# Shaping a minibinder against a chorismate pyruvate-lyase

The target was a probable chorismate pyruvate-lyase from Nitrincola, or possibly one domain of it. The binder was a 69-residue helical miniprotein. None of these binders was made or tested, and all structures and binding effects are computed predictions.

Target sequence: MHYSDIPLNGFTRSTWLSAKRRPALSSHWRNWLCDKGSLTEALIRASHGQFSVKLLSQNLAIPTKDEASALGLNPKQRVLIREVELLGHQQPWVYARSVVPVATLKQCHQRLNRLGSRSLGTMLFTDPTIKRGDIELCHFYANGQAYPSRRSVFWIAAHPLLVTEIFLPPMQQITYHPNA

Starting binder: SPNYSADDLQRLADVADAIEFAQEIIAETQRKLAAGAPGREKLEKMLAFYQKLLRQLKEERQEIIDANQ

Computed backbone of the complex, before any changes:
């Protein structure tokens, strides 16, 4: 199975459920899906530093109705949609989709300029003024496979963005290492 | 235009603000490149990103206008 061009076409999903509802999960998936810290840092630890990001696409487009609802957007509003693979040992481990209204992008850009050259991911987990919504969990389904998945909304000066992460089959075998 | 809904007028205002933002970043980035500022590769990638965003925002604006003909 090739993960480099995973389209969400043909995927179905279960209903999003707040992690606070403590859904039945193995300890393996509870550790990965419910970690409130940086997934990037957790993947760097689990890959022993052999972590990279592959950009799949980045375009202004209409989000799904579900995503527009989660962000409180006009359903006709186009937003920046960025899709990447997060790679451990050059193998796709996580597909990540960010849905970013342009007004939120403006806030991110202004903050990064004032704070130097920190990355967006670093800013989201280190800036105390950024509010994070609850982690929501689901499974995406395709080709007879279930993909454990999560999402959360981040708020930057009251401007939201949404991050969705779909954990690919190799992650079944990757041990979660808590931050020491 | 007298035929625009309040919703479409708000959408046009939001797109216009986004266009102005993208144009400001493009102009600033072009000035830094012309001045030989350090980090040329990063500046070139940022310029390409915002130029693409600007094109797509102009397409969105035109779509709203066209939908109200």
């Amino acid at each position: 199975m090739h993960y480099s061009d995973i389209p969400l076409n043909g995927f179905t999903r279960s209903t999003w459920l707040s992690a606070k509802r403590r859904p039945a999960l193995s300890s393996h998936w509870r550790n990965w899906l419910c970690d409130k810290g940086s997934l990037t840092e957790a993947l760097i630890r689990a890959s022993h530093g052999q972590f990279s990001v592959k950009l799949l696409s980045q375009n202004l487009a209409i989000p799904t109705k579900d995503e527009a609802s989660a962000l409180g957007l006009n359903p006709k509003q186009r937003v920046l949609i960025r899709e990447v693979e997060l790679l451990g040992h050059q193998q796709p481990w996580v597909y990540a989709r960010s849905v970013v209204p342009v007004a939120t992008l403006k806030q991110c850009h202004q903050r990064l300029n004032r704070l130097g050259s920190r990355s967006l991911g670093t800013m989201l987990f280190t800036d105390p003024t950024i509010k994070r919504g609850d982690i929501e969990l689901c499974h995406f389904y395709a080709n007879g496979q279930a993909y454990p998945s999560r999402r959360s909304v981040f708020w930057i000066a009251a401007h939201p963005l949404l991050v969705t992460e779909i954990f690919l089959p190799p992650m079944q075998q990757i041990t979660y290492h808590p931050n020491a | 235009s007298p035929n625009y809904s309040a919703d479409d007028l708000q959408r046009l205002a939001d797109v216009a603000d986004a266009i102005e933002f993208a144009q400001e970043i493009i102009a600033e980035t072009q000035r830094k490149l012309a001045a030989g500022a350090p980090g040329r590769e990063k500046l070139e990638k940022m310029l390409a990103f915002y130029q693409k965003l600007l094109r797509q925002l102009k397409e969105e604006r035109q779509e709203i206008i066209d939908a109200n003909q």

The site on the target combined strand residues (Gln58, Asn59, Leu60, Leu80), loop residues (Asn74, Lys76, Gln77, Arg78, Arg118) and a helix (Val102, Ala103, Leu105, Lys106, His109). The binder's first helix lay against the loop around Lys76 and the target helix. Its second ran from His109 across the strands to Arg78. Each variant was compared with its parent, the best design up to that point.

## 1. E63D

With E63D, the binder's engagement with the target was predicted to improve. Glu63, on the second helix, had formed a salt bridge with the target's Arg78, and the shorter aspartate kept it. Elsewhere, the binder's Arg11 shifted from the like-charged Lys76 toward Asn74 and Gln77, its Leu53 reached Leu105, and its Ala18 lost contact with Val102. Relief of that charge repulsion may have helped. E63D was carried forward.

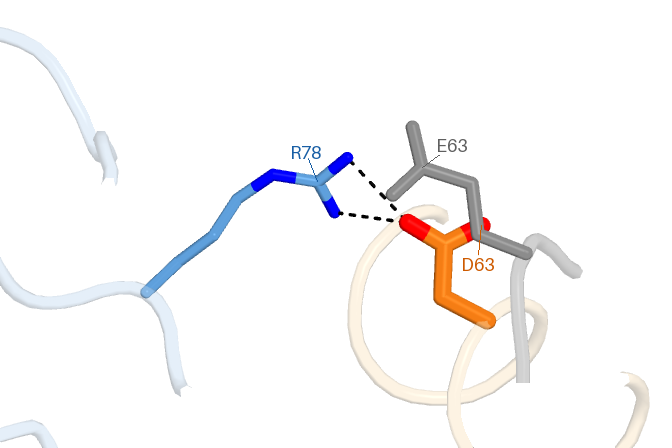
E63D beside the target's Arg78, with the old side chain in gray, the new one in orange and target residues in blue. These views use one predicted model apiece and draw its polar contacts as dashes; a bond that most other predictions lack is treated as absent in the text.

## 2. K52D

The change was K52D, and the modelled hold on the target became far looser. Lys52, on the second helix, had hydrogen-bonded to the target's Asn59, whereas aspartate found no lasting partner. The binder's Gln56 also lost its bond to Asn59. A short acid that cannot donate a hydrogen bond probably suited this strand poorly. The parent was kept.

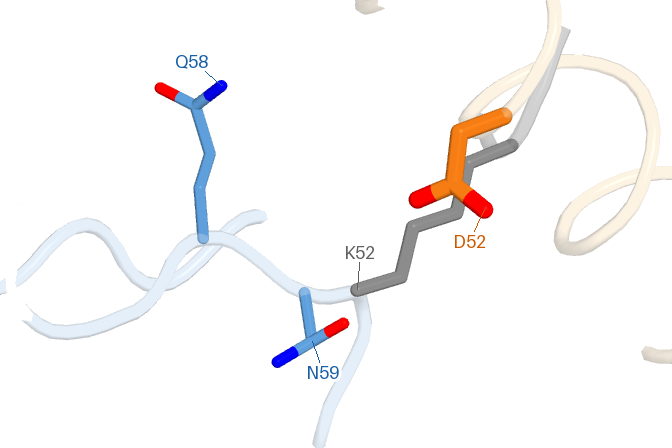
K52D with the target's Gln58 and Asn59.

## 3. D7L

For D7L, binding was expected to stay about level. Asp7, early in the first helix, had hydrogen-bonded to the target's Asn74, which leucine only grazed. That bond apparently contributed little, perhaps because water competes well for exposed polar groups. The substitution was not adopted here.

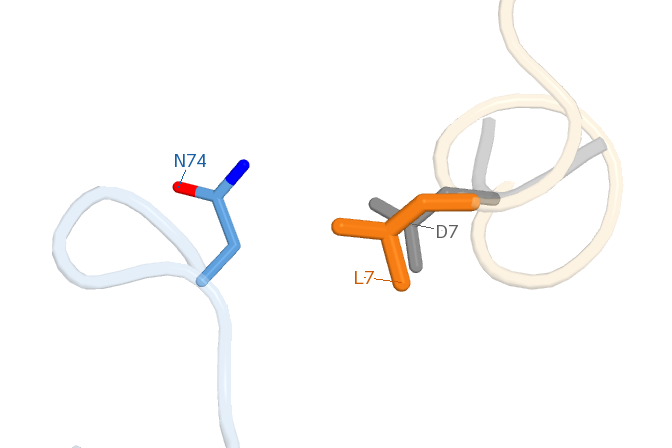
D7L next to the target's Asn74.

## 4. F49L/K52Y/Q56L/E59D

F49L/K52Y/Q56L/E59D modified the second helix, and predicted affinity fell sharply. In the parent, Phe49 had rested on the target's Gln58 and Leu80, Lys52 and Gln56 had hydrogen-bonded to Asn59, and Glu59 had brushed Arg78. Gln56 had also bonded to the backbone of the target's Leu60, which a leucine side chain cannot do. The variant could not be placed reliably, and no single substitution could be blamed. It was dropped.

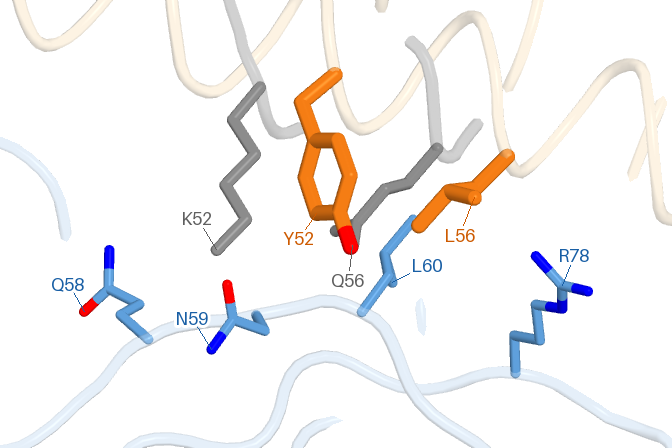
Q56L and K52Y with the target's Gln58, Asn59, Leu60 and Arg78.

## 5. K52R

In this binder, K52R boosted predicted binding. Arginine kept the lysine's hydrogen bond to the target's Asn59 and added one to the backbone of Gln58. Its broad guanidinium group can donate in several directions. Together with K52D, this suggested that the strand favored a long, positively charged donor at position 52. The variant became the parent.

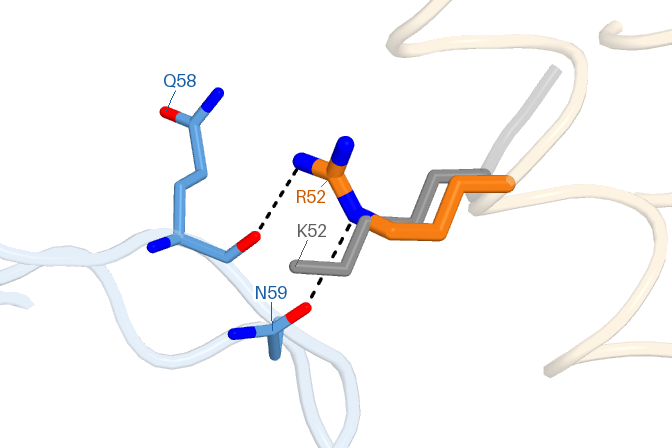
K52R with the target's Gln58 and Asn59.

## 6. L57Y

Once the binder took on L57Y, its predicted engagement was badly impaired. Leu57, on the second helix, had nestled against the target's Leu60 and Val102. With tyrosine, no dependable binding arrangement emerged. The larger ring and its polar hydroxyl may not have fitted between these nonpolar side chains. Leucine stayed.

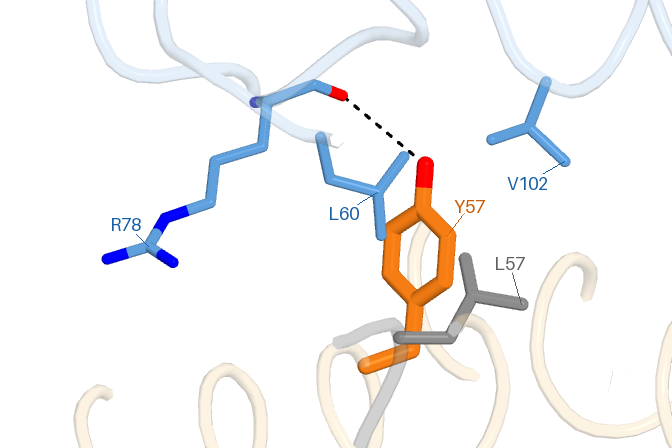
L57Y among the target's Leu60, Arg78 and Val102.

## 7. E60Y

The substitution was E60Y, and the computed grip tightened. Glu60, a turn further along the helix, had leaned on the target's Arg78, forming a salt bridge and a hydrogen bond to its backbone. Tyrosine gave up the salt bridge but kept a backbone bond, and its ring contacted the target's Leu60, Gln77, Arg78 and Val102. The binder's Arg11 also gained a bond to the Lys76 backbone. The wider packing probably outweighed the lost charge pair. E60Y was retained.

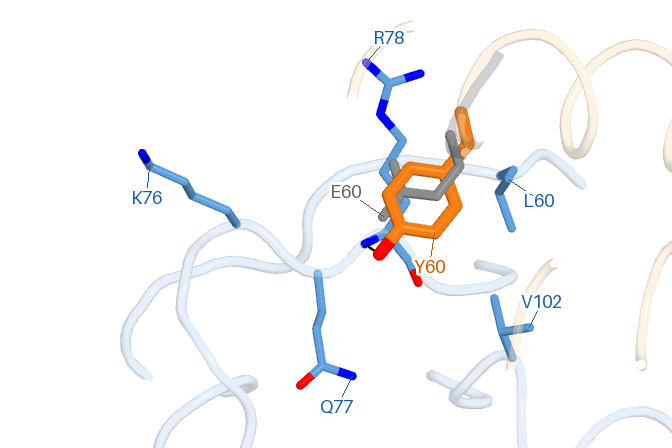
E60Y with the target's Leu60, Lys76, Gln77, Arg78 and Val102.

## 8. D7H/R11W/D14F/Q56Y

For D7H/R11W/D14F/Q56Y, binding was expected to fall steeply. The binder's Asp7 had bonded to Asn74, its Arg11 had lain along Lys76 and Gln77, and its Asp14 had skimmed Val102 and Ala103. Its Gln56 had bonded to Asn59 and the Leu60 backbone. With rings at all these positions, the complex could not be modelled with confidence. Crowding was plausible, but the cause was unresolved. The parent stood.

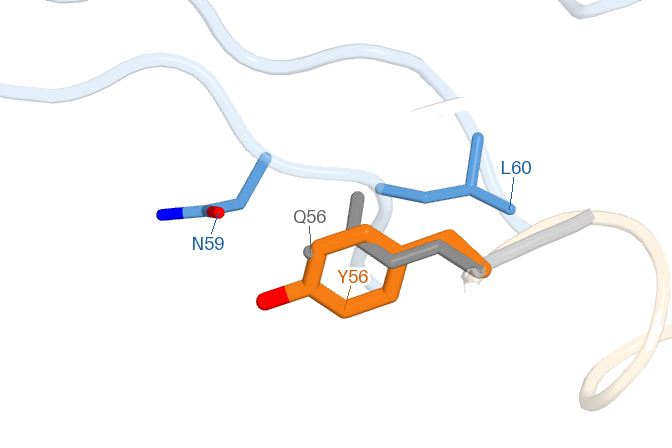
Q56Y near the target's Asn59 and Leu60, with the variant laid onto the parent's pose.

## 9. D7L/R11M/D17N/K42R

Through D7L/R11M/D17N/K42R, predicted affinity rose. On the first helix, Leu7 traded the hydrogen bond to the target's Asn74 for packing against Asn74 and Lys76. Met11 covered Lys76 and Gln77 as arginine had, though without the backbone bond, and the binder's Asp8 gained a salt bridge to Lys76. Asn17 lost the aspartate's faint contact with Lys106. On the second helix, Lys42 had sat near the like-charged Arg118, while Arg42 made no persistent contact.

Less positive charge near Lys76 and Arg118 may have helped, but no substitution could be credited individually, and D7L alone had been neutral in an earlier parent. All four were carried forward.

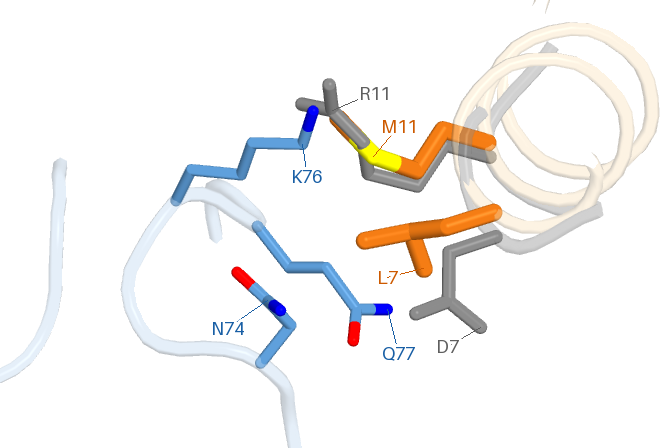
R11M and D7L with the target's Asn74, Lys76 and Gln77.

## 10. A18K

In this binder, A18K greatly reduced predicted binding. Ala18, on the first helix, had made only light contact with the target's Val102 and Leu105, and the lysine variant had no trustworthy placement. A long, charged side chain probably had too little room against this nonpolar patch. Alanine was kept.

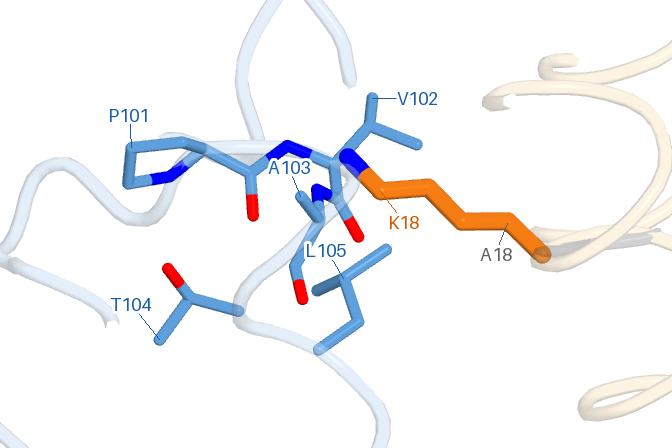
A18K beside the target's Pro101, Val102, Ala103, Thr104 and Leu105, with the variant laid onto the parent's pose.

## 11. R42Q

With R42Q, engagement was predicted to be essentially preserved. Neither arginine nor glutamine at this second-helix position held a contact with the target, so the charge apparently mattered little. Arg42 remained.

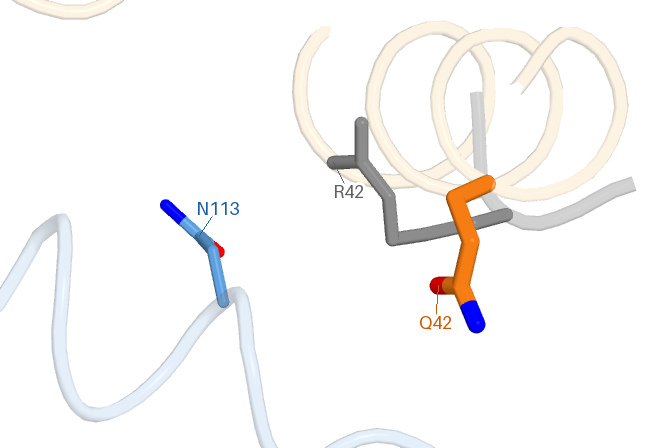
R42Q with the target's Asn113.

## 12. D8W/D14E/F49E/L53F

The change was D8W/D14E/F49E/L53F, and the modelled hold loosened greatly. The binder's Trp8 forfeited the salt bridge to Lys76. Its Glu49 only brushed Gln58, where phenylalanine had covered both Gln58 and Leu80. Its Glu14 pressed more closely on Ala103, and its Phe53 on Leu80 and Leu105, but Leu57 lost contact with Val102.

Losing the charge pair and putting an acid by the target's Leu80 were both plausible costs, though they could not be separated. The variant was set aside.

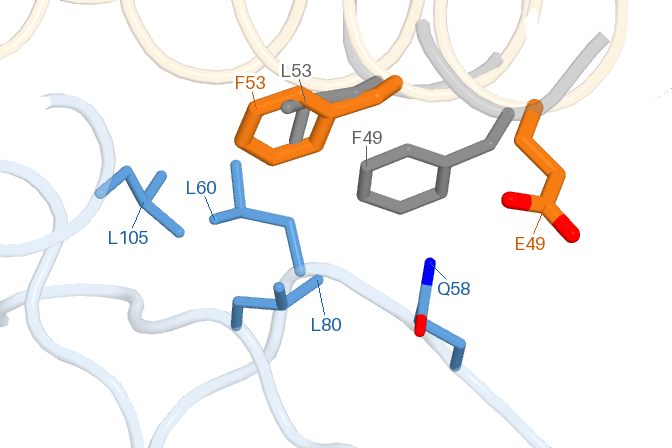
L53F and F49E with the target's Gln58, Leu60, Leu80 and Leu105.

## 13. Q56Y

For Q56Y alone, binding was expected to fall. Like glutamine, tyrosine hydrogen-bonded to the target's Asn59 and lay against Asn59 and Leu60. However, the bond to the Leu60 backbone disappeared, as did the bond from the binder's Arg52 to Asn59. Glutamine's amide, both donor and acceptor, seemed the better match for this strand. The decline was smaller than in variant 8, hinting that other substitutions had contributed there. Gln56 stayed.

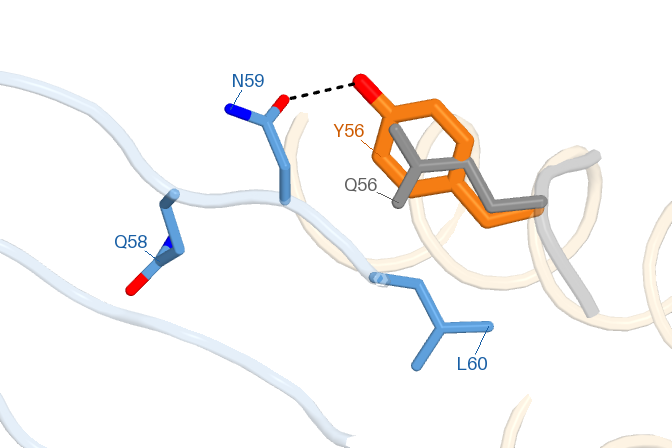
Q56Y with the target's Gln58, Asn59 and Leu60.

## 14. Y50D

Y50D altered the second helix, and computed affinity dropped sharply. Tyr50 had both rested against the target's His109 and hydrogen-bonded to it. Aspartate did neither, and the neighboring Phe49 lost contact with the target's Leu80. The ring's reach and surface probably supported this end of the interface. The parent was kept.

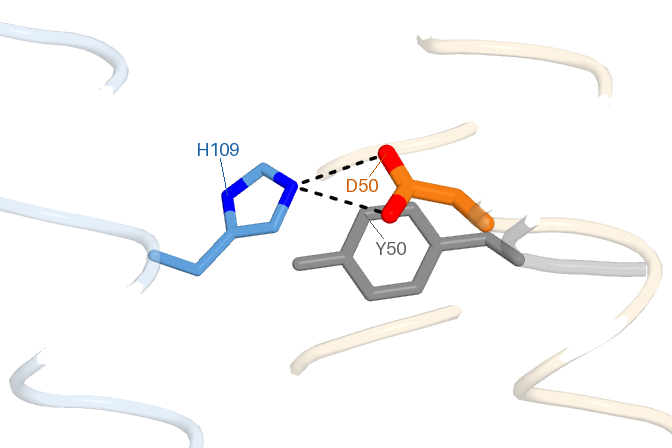
Y50D next to the target's His109.

## 15. V15R/M46I/F49P/L57I

In this binder, V15R/M46I/F49P/L57I cut predicted binding heavily. The binder's Val15 and Met46 had lightly touched Val102 and His109, respectively, while Phe49 and Leu57 had supplied firmer nonpolar contacts. No reliable complex was obtained. Proline can disrupt a helix, and arginine brought charge toward the target's Val102, but neither effect was isolated. The variant was not kept.

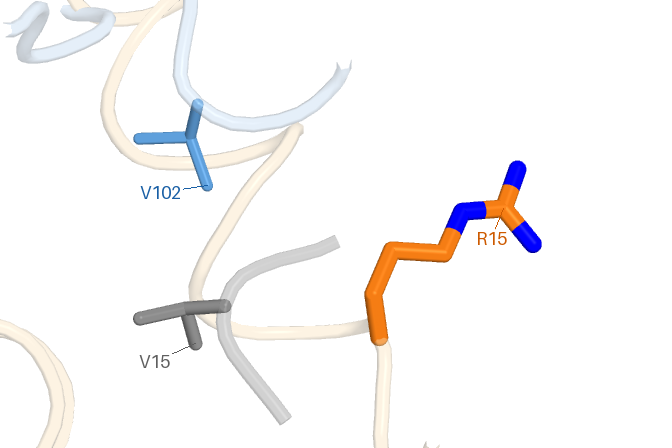
V15R near the target's Val102, with the variant laid onto the parent's pose.

## The final design

The best design was variant 9, carrying D7L/R11M/D17N/K42R/K52R/E60Y/E63D. It was predicted to bind far better than the starting binder, with a confidently modelled interface.

Final binder: SPNYSALDLQMLADVANAIEFAQEIIAETQRKLAAGAPGRERLEKMLAFYQRLLRQLKEYRQDIIDANQ

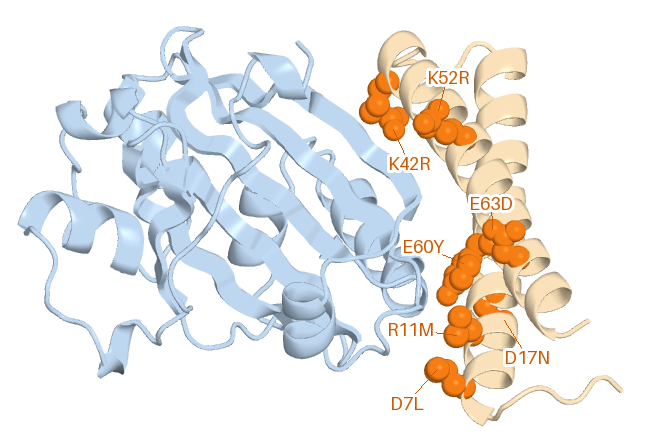
The final complex, with the target in pale blue, the binder in pale orange and side chains that differ from the start as orange spheres.

## What this target wants

The predictions favored an interface carried largely by the binder's second helix. Along the target's Gln58 to Leu60 strand, they preferred long hydrogen-bonding side chains, with arginine at 52 and glutamine at 56. They favored tyrosine at 50 against His109, leucine at 57 against Leu60 and Val102, and tyrosine at 60 with aspartate at 63 around Arg78. Phe49 covered Gln58 and Leu80, and every variant replacing it fared far worse, although each carried other changes.

On the first helix, the favored design set Leu7, Met11 and Asp8 around the target's Lys76, a combination supported only as a group, and kept Ala18 small. The binder's Phe21 and Ile25 contacted His109 but were never varied, while position 42 tolerated either arginine or glutamine.

The predictions argued against aspartate at 50 or 52, tyrosine at 56 or 57, and lysine at 18. Added bulk was favored at position 60, where a ring could widen the packing while keeping a hydrogen bond to the target's backbone.